User: The target is an EVE domain-containing protein from a Planctomycetota bacterium, and the binder is a nanobody.

Target sequence: MAEKNHWLFKQEPESFGWKHLVADGSTWWDGVENALACKHLQAIRPHDLIFLYHTGKEKAVVGEMRALSGPAVPPKALAGSKPTVEVAPIRLLPRPVSLAEIKADPLLAGWDLVRLPRLSVLPVSPEQWNRIWELANSNG

Starting design: DVQLVESGGGLVQPGGSLRLSCAASESSFFDYVMAWYRQGPGEQRELVAVILLEDHTLYADSVKGRFTISRDNAKNMVYLLMSNLRPEDTAVYYCNRGKKDPWGQGTQVTVSS

The two are predicted to dock like this:
């Protein structure tokens, strides 16, 4: 089977987070301006899996989303708007996996989440993806 | 625009059960988050249950353990199975895709002895 790519999106939860995503059912992930983050967005394909990471006080991976589209201009967007992806929620992790846990984990220390703290859209390797789920399924 | 039709409500005694149904004019329910809401007399509409992608579910605390949301992709239907009903569950029940579609007429559930 073709392997799905995996990603992580960062978002400040007071403005838009997991609860808002569930209430809206889906969202177009707009507002990304950083050049590397935009490059990552353009590589996303339909059905890719995405962790939602809450910034601010939470600083944790909280949930899983799926890309509903590849890069496209959202319907009703202004002419000239940048392509982005539409995402929808799959589930919450069994528990949040904190940035502190991630920094302390030898399998995750080299991940861009740790190395590039201001990058808001980033790839996740299969090994990193699986490790986050292992942590989320442990007693903390 | 998607047209949503709720059904299955009625009058039931406390402790009883009902199954609500939601039909959509589009055959793509499995591609979207679906939810049941309810609105009691003089109250705001409140979220009751959500079915996410891959059929993961979330519930309001007031109904957890008593209500079950599900869907049947072959029939393009979403359901709300309500058990151990209480008078405070009395409301008009609505389904929607995260408030993205026009609301249907809803289906009345009345729990009274």
């Amino acid at each position: 089977m073709a392997e799905k790519n995996h990603w992580l999106f960062k978002q400040e939860p007071e403005s838009f987070g997991w609860k808002h995503l569930v209430a809206d059912g889906s969202t177009w992930w707009d507002g990304v301006e950083n050049a590397l983050a935009c490059k990552h967005l353009q590589a996303i394909r339909p059905h890719d899996l995405i962790f939602l990471y809450h910034t601010g006080k939470e600083k944790a991976v909280v949930g899983e989303m799926r890309a509903l589209s590849g890069p496209a201009v959202p319907p009703k967007a202004l002419a000239g708007s940048k392509p982005t992806v539409e995402v929808a929620p799959i589930r919450l992790l069994p528990r949040p996996v904190s940035l502190a846990e991630i920094k302390a984990d030898p399998l995750l220390a080299g991940w861009d989440l740790v190395r590039l703290p201001r990058l808001s859209v980033l790839p996740v390797s299969p090994e990193q993806w699986n490790r986050i789920w292992e942590l989320a399924n442990s007693n903390g | 625009d998607v047209q949503l039709v709720e059904s299955g409500g009625g009058l039931v005694q406390p402790g009883g059960s009902l199954r609500l149904s939601c039909a959509a004019s589009e055959s793509s329910f499995f591609d979207y988050v679906m939810a049941w809401y309810r609105q009691g007399p003089g109250e705001q509409r409140e979220l009751v249950a959500v079915i996410l992608l891959e059929d993961h579910t979330l519930y309001a605390d007031s109904v957890k353990g008593r209500f079950t949301i599900s869907r049947d992709n072959a029939k393009n239907m979403v359901y709300l199975l309500m058990s151990n009903l209480r008078p405070e569950d009395t409301a008009v029940y609505y389904c929607n895709r995260g408030k993205k579609d026009p609301w249907g007429q809803g289906t009345q559930v009345t729990v009274s002895s």

How does the nanobody sit?

Model: With each chain numbered sequentially, not by an antibody scheme, CDR2 makes most of the contacts. Its V50, L52 and L58 cover the target's helical V22, and L52 also reaches target W18, P89 and I90. Binder L53, E54 and H56 line the target strand from A88 to R91. In CDR1, V33 meets target G25 and P89, while CDR3's K100 hydrogen-bonds to the backbone of target D24.

All structures and mutation effects here are inferred from predictions, not measured.

User: What happens with D31->T and L53->Q in the binder?

Model: The pair is computed to be strongly unfavorable, leaving no reliable placement on the target. Binder D31 has no consistent contact, but L53 rests against target R66, A88, P89 and I90 and shares a backbone hydrogen bond with P89. Polar glutamine may suit that largely nonpolar patch poorly, though neither mutation is isolated.

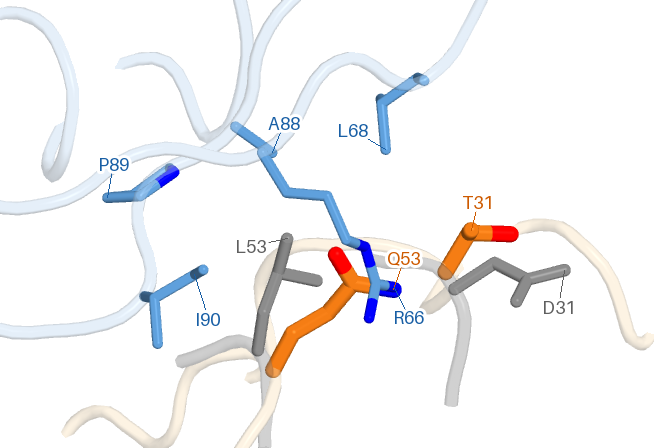
L53->Q and D31->T are overlaid on the earlier pose, with old side chains gray, new ones orange, and target R66, L68, A88, P89 and I90 blue. The close-ups each come from a single predicted structure, whose polar contacts are dashed; the text counts only contacts that most of the models share.

User: And L53->I with R97->L?

Model: These are expected to hurt badly, so the starting design stays. The nanobody has no dependable pose. Isoleucine branches nearer the backbone and might disturb L53's fit along the target strand, but removing the charge of binder R97, which grazes target D24, could also matter.

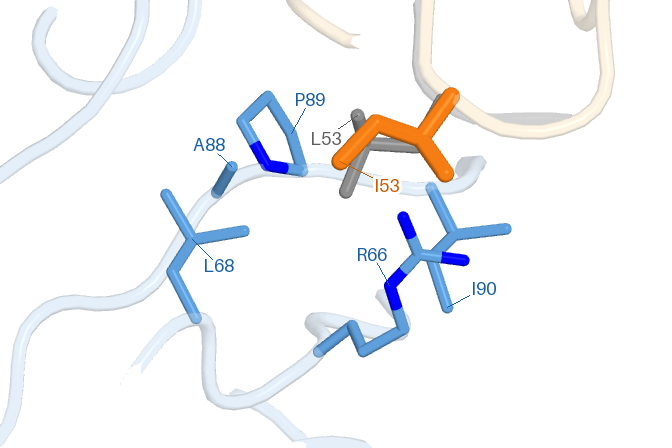
L53->I is superimposed on the earlier pose beside target R66, L68, A88, P89 and I90.

User: What about L58->E?

Model: It is computed to be favorable and gives the best design so far. Leucine's nonpolar contact with target V22 is exchanged for a hydrogen bond to target W18. A carboxylate can accept a bond from the tryptophan ring's NH, which plausibly anchors this edge of the interface more precisely.

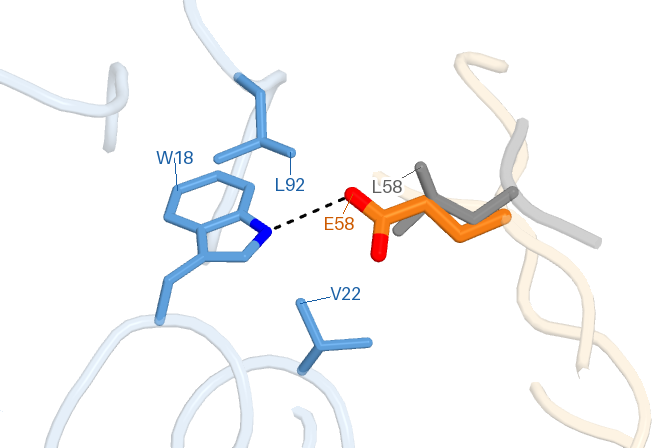
L58->E is shown with target W18, V22 and L92.

User: How does E58->R compare?

Model: Arginine is expected to hurt greatly, and E58 is kept. No trustworthy complex emerges. Arginine's side chain cannot accept the hydrogen bond from target W18, but neither can the original leucine's, so its length or positive charge probably adds a penalty.

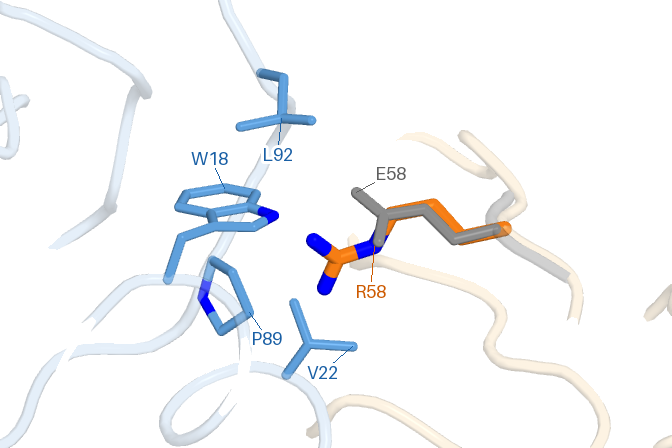
E58->R is laid onto the earlier pose near target W18, V22, P89 and L92.

User: What does K99->S do?

Model: It is computed to be about neutral and is not adopted. In CDR3, lysine only brushes target A23 and D24, whereas serine makes a backbone-to-backbone hydrogen bond with A23. Binder Y32 also gains contact with target L68, and binder E58 settles against target W18. Extra contacts need not improve a design.

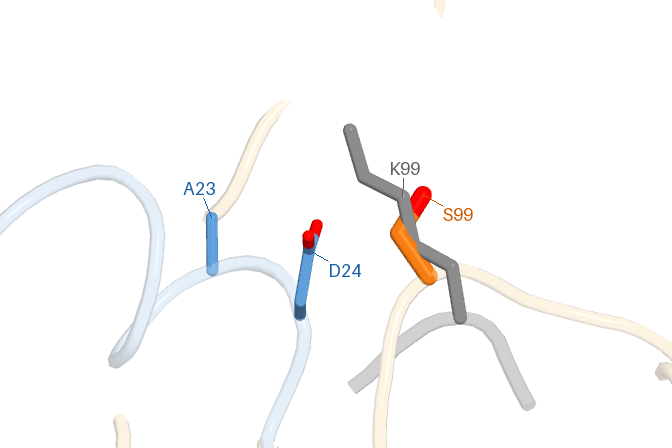
K99->S appears beside target A23 and D24.

User: And H56->D?

Model: This design is computed to be much less favorable. Histidine lies against target I90 and R91, while aspartate keeps only R91. An acid beside arginine looks attractive, but the ring's coverage of nonpolar I90 seems to be worth more.

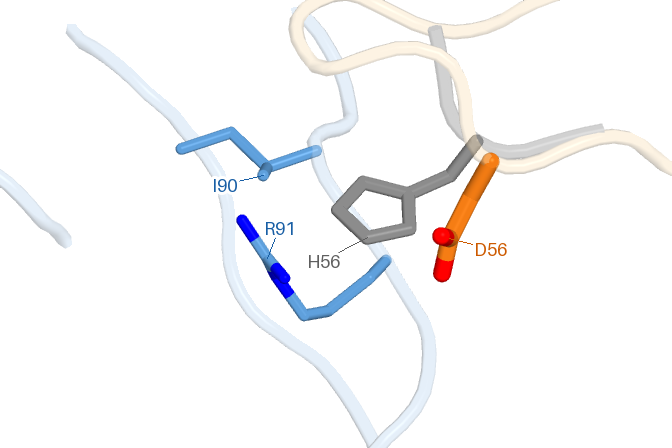
H56->D is drawn with target I90 and R91.

User: What about K99->Y together with K100->E?

Model: They are expected to hurt considerably. Tyrosine, like the lysine it replaces, only skims target A23 and D24. In the best design so far, K100 leans on target S26 and hydrogen-bonds to its backbone, whereas glutamate holds no lasting contact. That loss may outweigh binder Y32's new contact with target L68, although the two mutations cannot be separated.

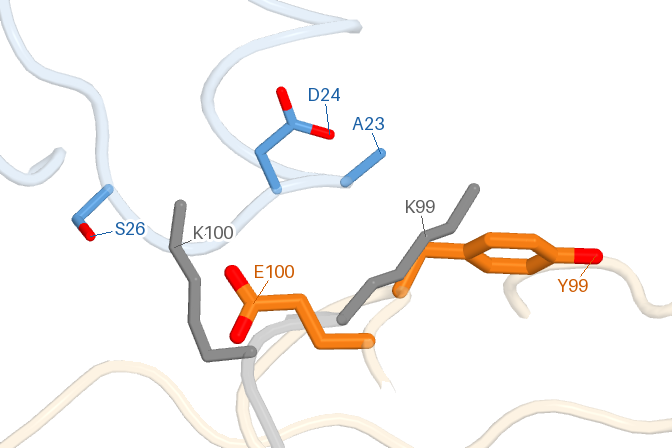
K100->E and K99->Y are shown near target A23, D24 and S26.

User: How does L52->V fare?

Model: Valine is computed to be highly unfavorable. Leucine bridges target V22, P89 and I90, but the shorter side chain reaches only I90. Neighboring binder L53 also loses target R66, A88 and its backbone bond to P89. Binder Y32 picks up target R66, L68 and A88, apparently without compensating.

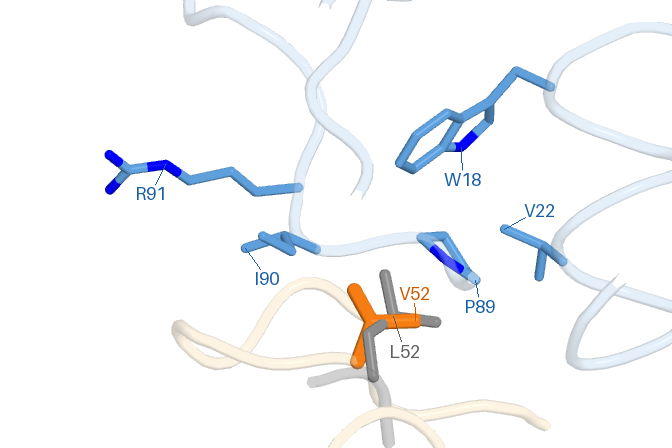
L52->V is shown among target W18, V22, P89, I90 and R91.

User: And L52->A?

Model: It too is expected to hurt severely. Alanine loses target V22 and scarcely reaches P89 and I90, probably leaving the space between helix and strand underfilled. New contacts from binder Y32 to target L68 and binder L47 to target A23 do not rescue it.

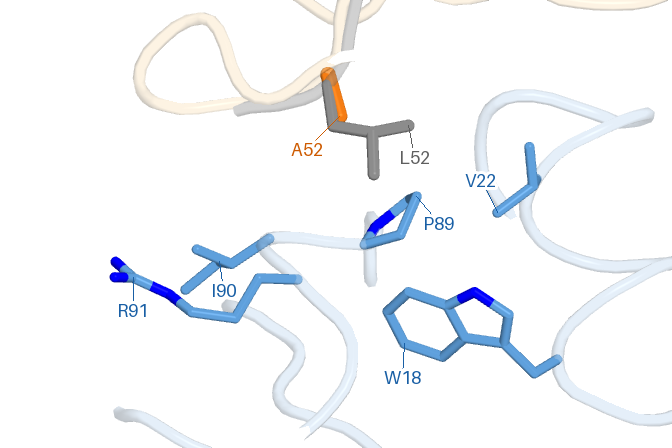
L52->A is drawn with target W18, V22, P89, I90 and R91.

User: What about L52->F?

Model: Phenylalanine is computed to be very unfavorable, and the binding position becomes uncertain. Its rigid ring may be too bulky for the space leucine occupies among target V22, P89 and I90. Being hydrophobic is apparently not enough here.

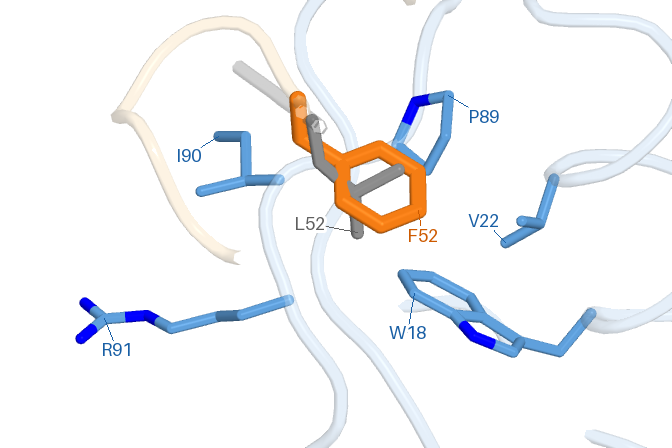
L52->F is overlaid on the earlier pose with target W18, V22, P89, I90 and R91.

User: And L52->I with E54->D?

Model: Together they are expected to hurt substantially, with no reliable pose. Isoleucine changes the branching of the side chain spanning target V22, P89 and I90, while aspartate shortens one that rests on I90. Either could spoil the fit.

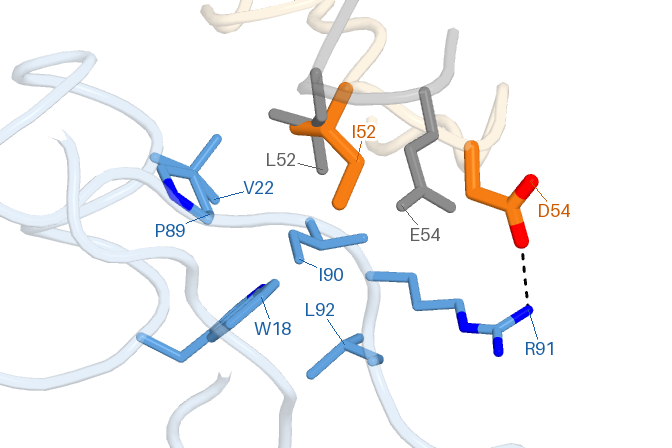
L52->I and E54->D appear with target W18, V22, P89, I90, R91 and L92.

User: What happens with M34->I and K99->S?

Model: This combination is expected to help, and both mutations join E58 in the best design so far. Serine again replaces lysine's glancing contacts with a backbone bond to target A23. Binder position 34 has no consistent target contact before or after. Since K99->S alone is neutral, isoleucine appears to contribute, alone or with serine, perhaps by supporting CDR1 from within the fold.

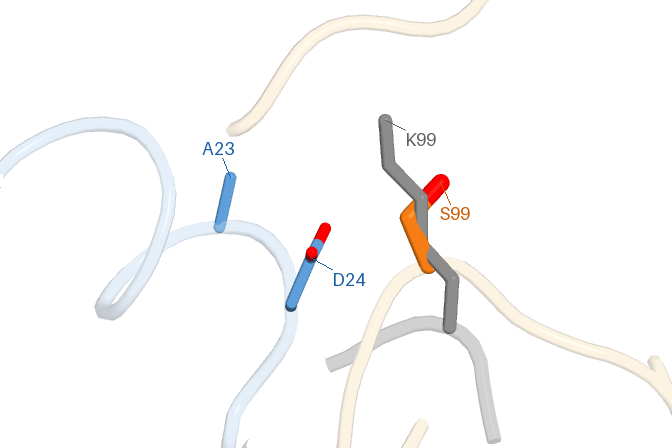
K99->S is shown next to target A23 and D24.

User: What does T57->I do?

Model: The mutation is computed to be favorable and is carried forward. Neither residue engages the target steadily, but binder L47 now meets target V22, and binder K100 gains a hydrogen bond to target S26. The benefit may come indirectly, from a shift in how the nanobody sits.

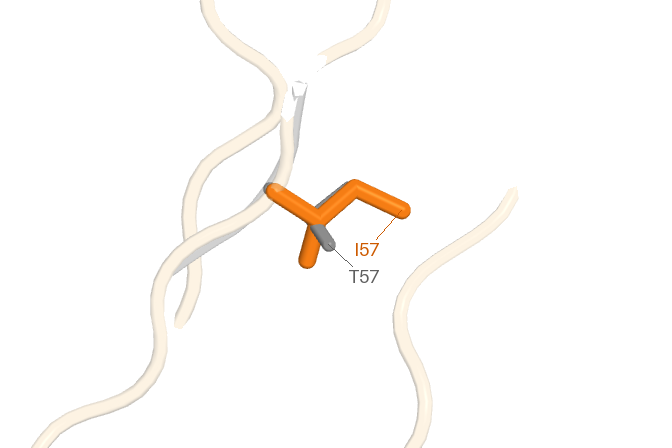
T57->I is shown with no target residue near enough to draw.

User: How does L52->V do in this background?

Model: It is again expected to hurt greatly, this time without a credible pose. The accumulated mutations apparently cannot substitute for leucine's reach across target V22, P89 and I90.

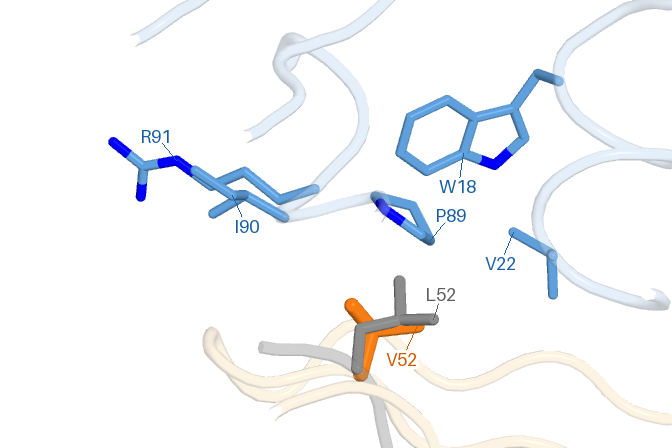
L52->V appears beside target W18, V22, P89, I90 and R91.

User: And L52->V with G98->R?

Model: The pair is computed to be strongly unfavorable, and the placement is unresolved. Binder G98 lightly touches target A23, D24 and G25, where arginine might crowd the interface. Valine alone already does comparable harm, so this shows only that arginine fails to rescue it.

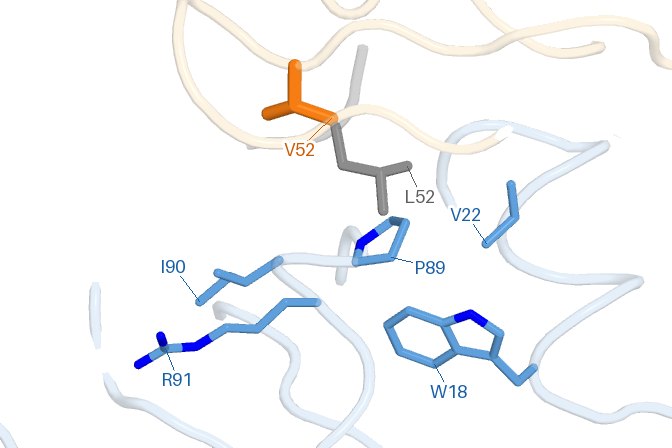
L52->V is superimposed on the earlier pose near target W18, V22, P89, I90 and R91.

User: What about V50->Y with E58->M?

Model: These are expected to hurt badly, giving no dependable complex. Tyrosine may overfill the spot where binder V50 meets target V22, and methionine removes the carboxylate that bonds to target W18. Their separate effects are unknown.

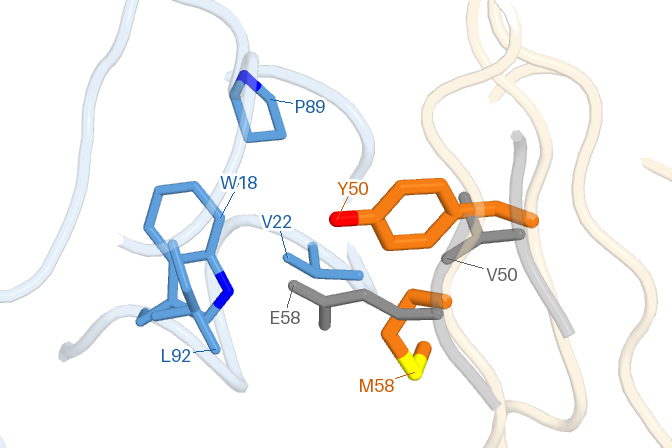
V50->Y and E58->M are laid onto the earlier pose with target W18, V22, P89 and L92.

User: Which design is best overall?

Model: The one carrying M34->I, T57->I, L58->E and K99->S is computed to be far more favorable than the start, with a confidently predicted interface.

Its sequence: DVQLVESGGGLVQPGGSLRLSCAASESSFFDYVIAWYRQGPGEQRELVAVILLEDHIEYADSVKGRFTISRDNAKNMVYLLMSNLRPEDTAVYYCNRGSKDPWGQGTQVTVSS

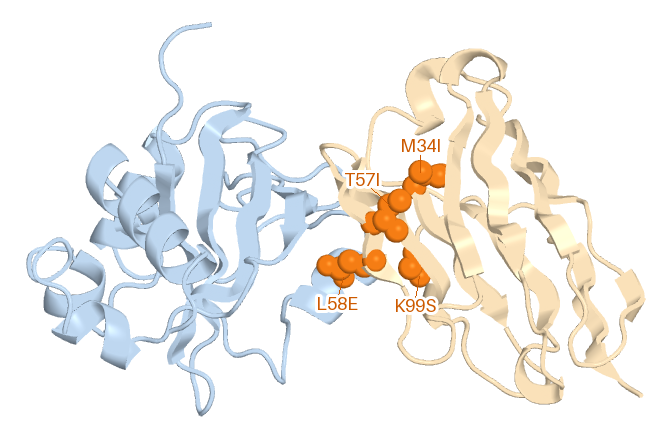
The whole complex shows the target in pale blue and the binder in pale orange, with side chains changed from the start as orange spheres.

User: What does this target want from a binder?

Model: The predictions favor closely fitted nonpolar side chains over target V22, P89 and I90. Binder L52 and L53 sit at the center, supported by V33, L47 and V50, with E54 and H56 also covering target I90.

Around that core, they favor hydrogen bonds: binder E58 to target W18, binder K100 to target S26, and binder Y37 and S99 to the backbone of target A23. Isoleucine is favored at binder position 57, and at 34 alongside S99, without steady target contact.

They argue against shrinking or enlarging binder L52, and against aspartate at 56 or arginine at 58. Replacing binder V50, L53, E54 or K100 also looks risky, though that evidence comes only from paired mutations.